# Nanobody variants against a bacterial DUF1858 domain-containing protein

The surface we are looking at belongs to a bacterial DUF1858 domain-containing protein. A nanobody covers a patch of helices and adjoining loops, where charged and hydrophobic side chains lie together. Every structure and every effect on binding here comes from computation, with nothing measured.

Here is the target: MKEISLKKSIYQLCTAYPELIELMKELGFVNITKPGMLQSMGKIMTIPKGCRTMKIPLEKVKEHLTSHGFKIID

And here is the starting nanobody: EVQLVESGGGLVQPGGSLTLSCAASGSTFWIWLMAWYRQAPGKKRELVAGIRISGRTEYADSVKGRFTISRDNAKNSVYLQMNSLRAEDTAVYYCAVETIRGPDIDHWGQGTLVTVSS

In silico complex, binder last:
Amino acid sequence: MKEISLKKSIYQLCTAYPELIELMKELGFVNITKPGMLQSMGKIMTIPKGCRTMKIPLEKVKEHLTSHGFKIID
Amino acid sequence: EVQLVESGGGLVQPGGSLTLSCAASGSTFWIWLMAWYRQAPGKKRELVAGIRISGRTEYADSVKGRFTISRDNAKNSVYLQMNSLRAEDTAVYYCAVETIRGPDIDHWGQGTLVTVSS
Repeated sequence: MKEISLKKSIYQLCTAYPELIELMKELGFVNITKPGMLQSMGKIMTIPKGCRTMKIPLEKVKEHLTSHGFKIID
Repeated sequence: EVQLVESGGGLVQPGGSLTLSCAASGSTFWIWLMAWYRQAPGKKRELVAGIRISGRTEYADSVKGRFTISRDNAKNSVYLQMNSLRAEDTAVYYCAVETIRGPDIDHWGQGTLVTVSS
């Protein structure tokens, strides 16, 4: 079971689990693959913060990740 | 804003098969859930099958093993393969959509009639 803390940055999470990049794109976080974006904004952005910014319900993101084998520990 | 176009309904004999199709257009947001509901005369509209953007599916108990839902995310289209049809499957079938930002089903098609009769 792959564990995720929502307190970690998107950069930390995607470095630990590169498959998260595609999962996040599927939910509408398309900028995650722009050159340099993960290494810049991704280091200060968290999943809850990104959800607020993009107006995507956090619960749908959690469901999508858990359906793909992740466990959200917080 | 979101427009749903169903097709594939018709008259079929018991034991027969039909494929329903629905295409969604006009959405400015990713589509989270695509689903088929049905309503028989005198009955409440009920969920038949749903499929998330991930491909995760859900089926009503009455159709498990006989119906298969699938979707093509690139075309924003959903399909319902209905096999081993029975008279009780006779209903108007509705395509339904929930966008990523919506809290619930927020768009419905006009419906397509499926009649299972000898």

We number sequentially along each chain, without an antibody scheme. The binder's three loops, CDR1, CDR2 and CDR3, all reach the patch. Each variant is built on, and compared with, the best so far, which we call the working design. Edits carry forward only when we say so.

1. After I53S and G102D, the binder is predicted to hold the target far more loosely than the starting design does. In CDR2, Ile53 grazes target Glu26 and His64, while in CDR3, the Gly102 backbone hydrogen-bonds to target Lys60. The variant has no reliable pose. Aspartate may restrict a backbone shape that glycine allows, but either edit could be responsible.

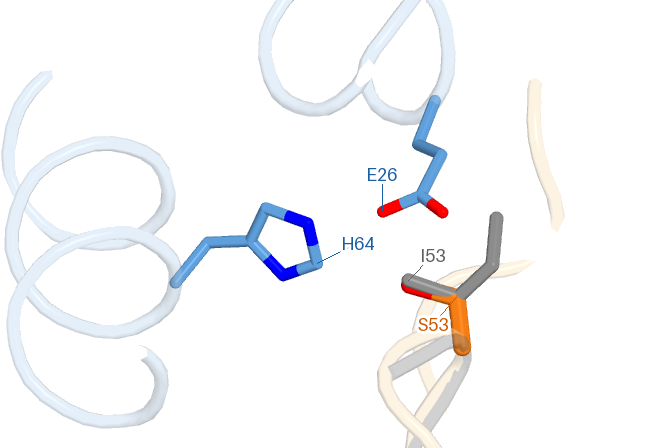
I53S is overlaid on the earlier pose near target Glu26 and His64, with the old side chain gray, the new one orange and target residues blue. Each close-up shows one of several predicted models, with close polar atoms joined by dashes; the text counts only contacts that most of the models share.

2. As for R52N and E98K, the modelled binder ends up binding much worse. Beforehand, CDR2's Arg52 forms a salt bridge with target Glu63, and CDR3's Glu98 forms one with target Lys60. Neither replacement can make its bridge, and a lysine facing another lysine probably adds repulsion. No dependable pose emerges.

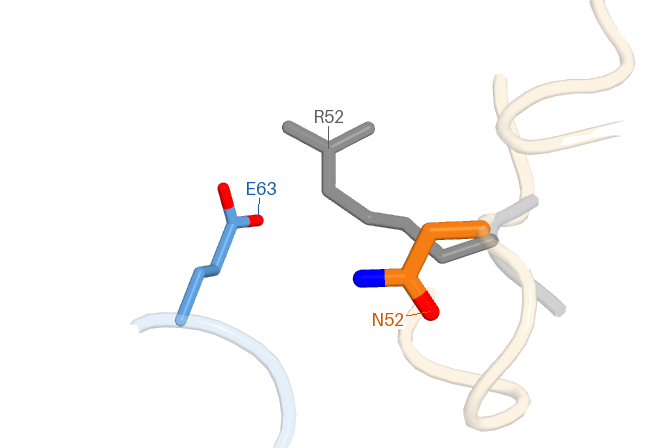
R52N is overlaid on the earlier pose beside target Glu63.

3. With W32L applied, predicted binding is reduced. Trp32, in CDR1, rests against target Leu27, Lys60, Glu63 and His64. We cannot place the variant with confidence, but leucine presumably covers too little of the surface that the broad tryptophan ring spans.

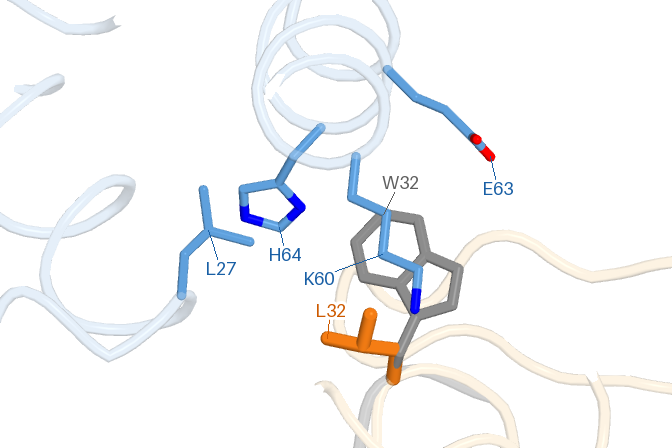
W32L is shown on the earlier pose among target Leu27, Lys60, Glu63 and His64.

4. After S54T and E98R, we expect a far looser hold than the working design has. CDR2's Ser54 only brushes target His64, Ser67 and His68, whereas binder Glu98 pairs with target Lys60. The new pose is uncertain, and the charge reversal is the likelier cause.

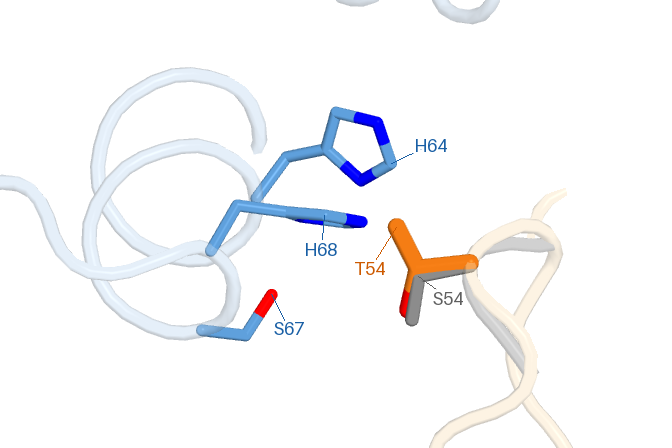
S54T is shown on the earlier pose near target His64, Ser67 and His68.

5. As for W30I, E58K and D104G, the binder is predicted to bind better. In CDR1, Trp30 lies against target Gly28 and Val30, while the smaller Ile30 meets target Leu27, a reasonable hydrophobic match. Binder positions 58 and 104 make no lasting contact before or after, so contacts cannot explain their share, if any. All three edits enter the working design.

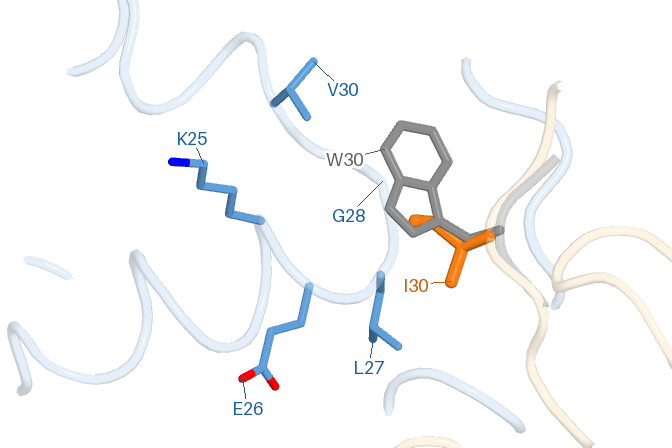
W30I appears with target Lys25, Glu26, Leu27, Gly28 and Val30.

6. With R56Q, E98L and I100L applied, computed binding is sharply reduced, and no trustworthy pose remains. The edits remove the charges behind two salt bridges, binder Arg56 to target Glu63 and binder Glu98 to target Lys60. They also reshape CDR3's Ile100, which nestles against target Ile56 and Lys60. We cannot separate these effects.

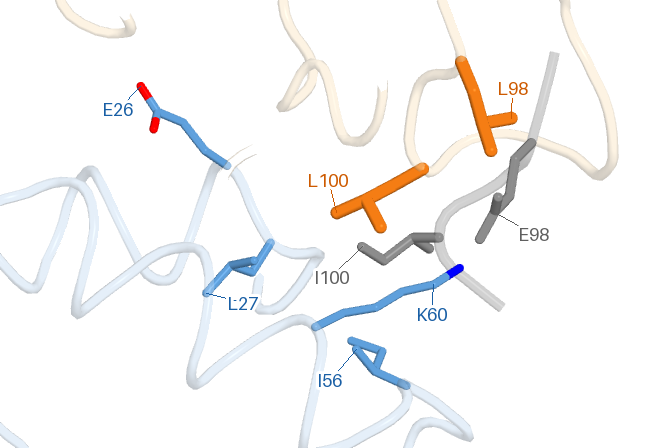
I100L and E98L appear with target Glu26, Leu27, Ile56 and Lys60.

7. After R52Y and P103R, the modelled binder holds on more tightly than the working design does. Binder position 52 gives up its salt bridge, with tyrosine just skimming target Glu63. In CDR3, Arg103 now leans on target Pro57, where proline had no steady contact. Arginine's longer reach may outweigh the lost bridge, though neither edit is tested alone. We keep both.

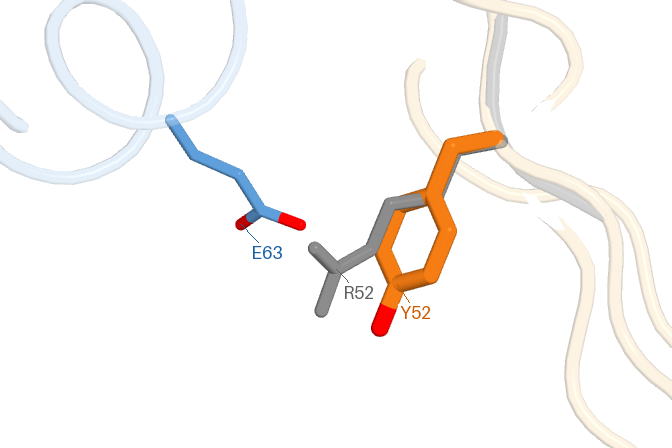
R52Y is drawn beside target Glu63.

8. As for I30L, W32D and E98S, predicted binding ends up far worse. Binder Ile30 and Trp32 both cover target Leu27, so a small, charged aspartate seems a poor substitute for the ring. Serine also cannot keep the salt bridge to target Lys60. The variant cannot be placed reliably.

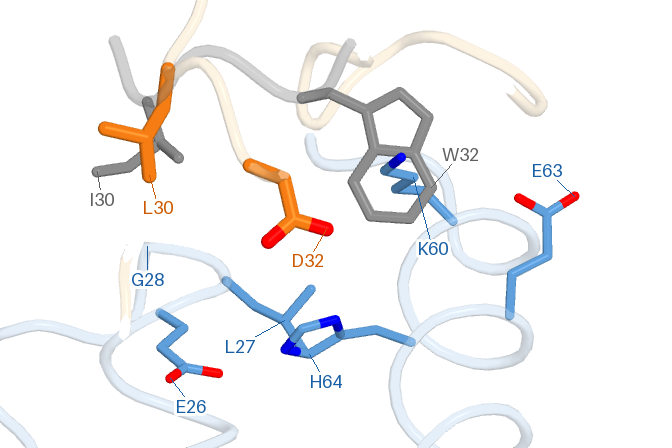
W32D and I30L appear with target Glu26, Leu27, Gly28, Lys60, Glu63 and His64.

9. With E98S and R103P applied, binding is expected to fall steeply. The edits remove side chains that meet target Lys60 and Pro57, leaving the pose unresolved. Earlier designs dock with Pro103, so suspicion falls mainly on the loss of binder Glu98.

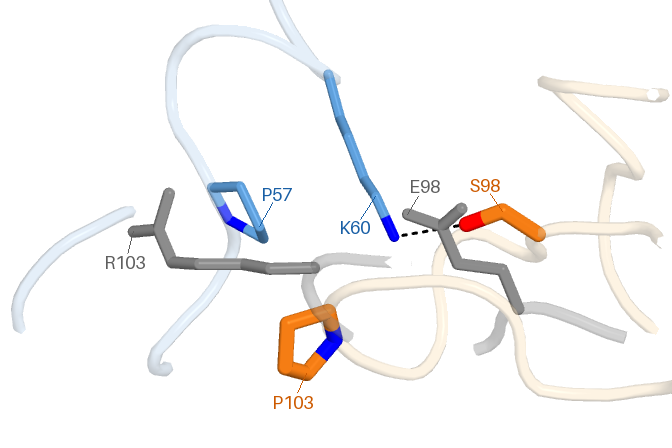
E98S and R103P are drawn with target Pro57 and Lys60.

10. After Y52R, E98S and R103D, the predicted hold is far looser than the working design's. Binder Arg52 could in principle regain its bridge to target Glu63, but no convincing pose shows it. Any such gain is presumably outweighed by changing the partners of target Lys60 and Pro57.

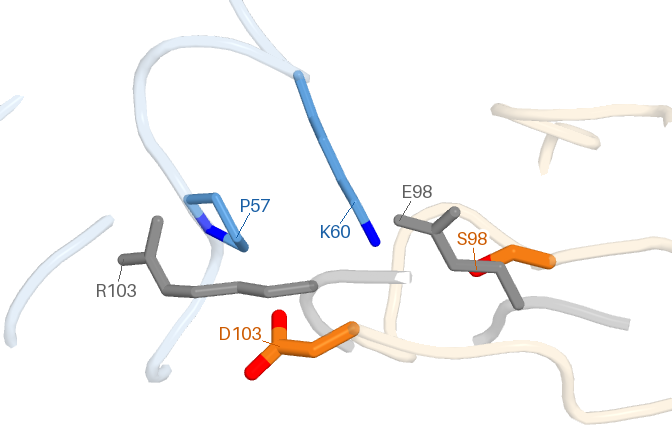
R103D and E98S are drawn with target Pro57 and Lys60.

11. As for I30P, the modelled binder ends up binding much worse. Binder Ile30 sits against target Leu27, and with proline there is no settled pose. Proline constrains the backbone and lacks an amide hydrogen, so it may distort CDR1, which also carries Trp32.

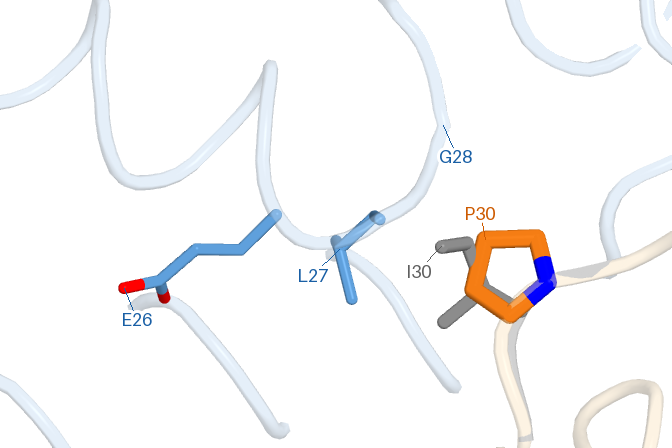
I30P is overlaid on the earlier pose near target Glu26, Leu27 and Gly28.

12. With I100V and G102I applied, predicted binding is greatly reduced. In the working design, both binder positions hydrogen-bond to target Lys60 through their backbones. The new arrangement is uncertain, but valine offers less surface to target Ile56, and a branched side chain replacing glycine may crowd the loop.

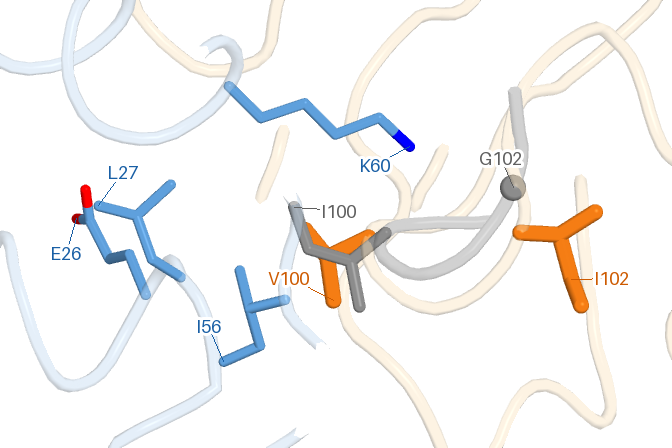
I100V and G102I appear with target Glu26, Leu27, Ile56 and Lys60.

13. After I30V, I53T and T99Y, we expect a much looser grip than the working design has. Beforehand, binder Ile30 contacts target Leu27, binder Ile53 grazes target Glu26, Leu27 and His64, and the binder's Thr99 backbone bonds to target Lys60. With all three loops edited and no reliable pose, the contacts single out no cause.

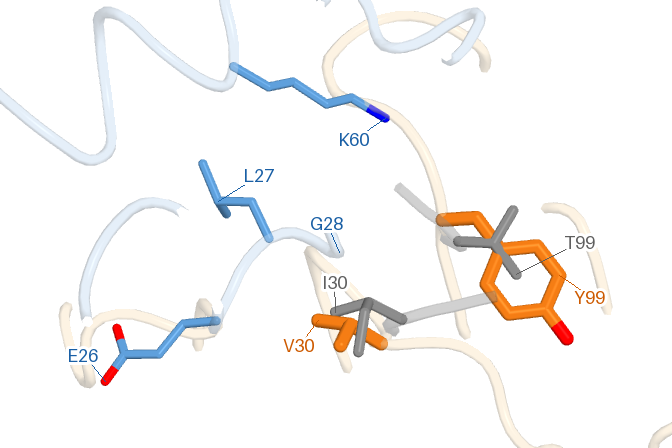
I30V and T99Y are shown on the earlier pose with target Glu26, Leu27, Gly28 and Lys60.

14. As for I100M, the binder is computed to bind worse. Methionine keeps the contacts with target Ile56 and Lys60, backbone hydrogen bond included, and also reaches target Leu27. But notice that binder Ile30 loses that same leucine. The longer, more flexible chain may be displacing a useful neighbour.

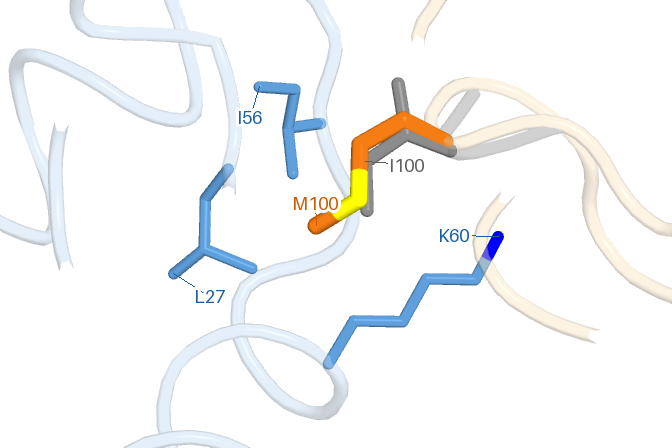
I100M is drawn among target Leu27, Ile56 and Lys60.

15. With Y52K applied, predicted binding is enhanced. Where tyrosine hardly reaches target Glu63, lysine lies against it and forms a salt bridge. Binder Arg56 loses its own bridge to that glutamate, while binder Ile100 gains contact with target Leu27. The benefit may therefore come from a better-placed charge together with closer packing. We keep this edit.

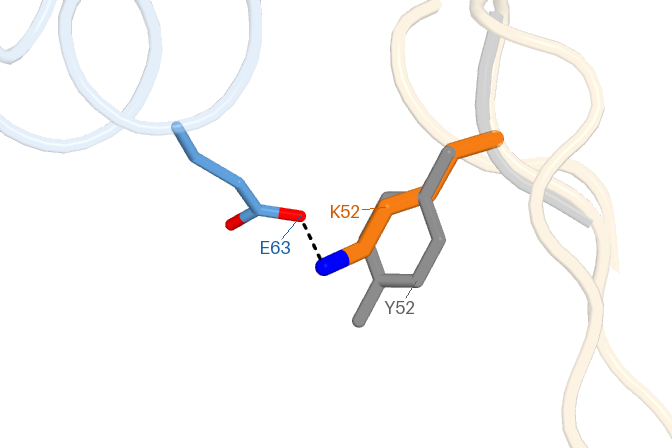
Y52K is drawn beside target Glu63.

16. After I100P and R101A, the modelled binder holds on far more loosely than the working design does, with no credible pose. Binder Ile100 normally touches target Leu27, Ile56 and Lys60, while binder Arg101 lies along target Lys55 and hydrogen-bonds to the backbone of target Met54. Alanine lacks that reach, and proline may bend CDR3 out of position.

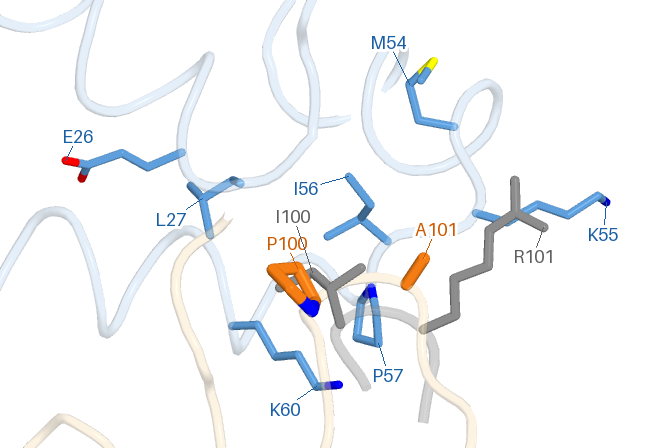
I100P and R101A appear with target residues including Leu27, Met54, Lys55, Ile56 and Lys60.

The best design overall is variant 15. It differs from the start by W30I, R52K, E58K, P103R and D104G, and is predicted to bind far better, with a confidently modelled interface.

Here is its sequence: EVQLVESGGGLVQPGGSLTLSCAASGSTFIIWLMAWYRQAPGKKRELVAGIKISGRTKYADSVKGRFTISRDNAKNSVYLQMNSLRAEDTAVYYCAVETIRGRGIDHWGQGTLVTVSS

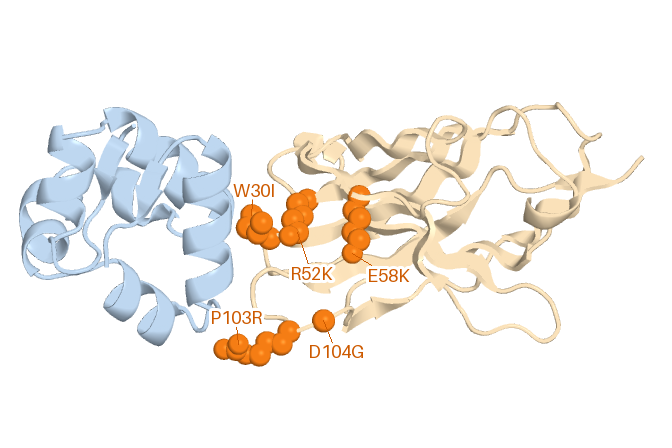
The final complex shows the target in pale blue and the binder in pale orange, with side chains that differ from the start as orange spheres.

So what does this target want? The predictions favor a CDR3 organized around target Lys60, with an acidic Glu98 and backbone hydrogen bonds from Thr99, Ile100 and Gly102. They favor hydrophobic cover for target Leu27, supplied by the binder's broad Trp32 ring and its isoleucines at 30 and 100. At binder position 52, they prefer lysine to tyrosine opposite target Glu63. The binder's long Arg101 and Arg103 side chains extend the interface along the target loop from Met54 to Pro57, although their separate contributions are untested.

The predictions argue against shrinking binder Trp32 to leucine, or putting proline at 30 or methionine at 100. They also disfavor every variant that replaces binder Glu98 or Gly102. Those edits always come with others, so that warning is an inference, but the safer course is to preserve the acid and the loop shape around target Lys60.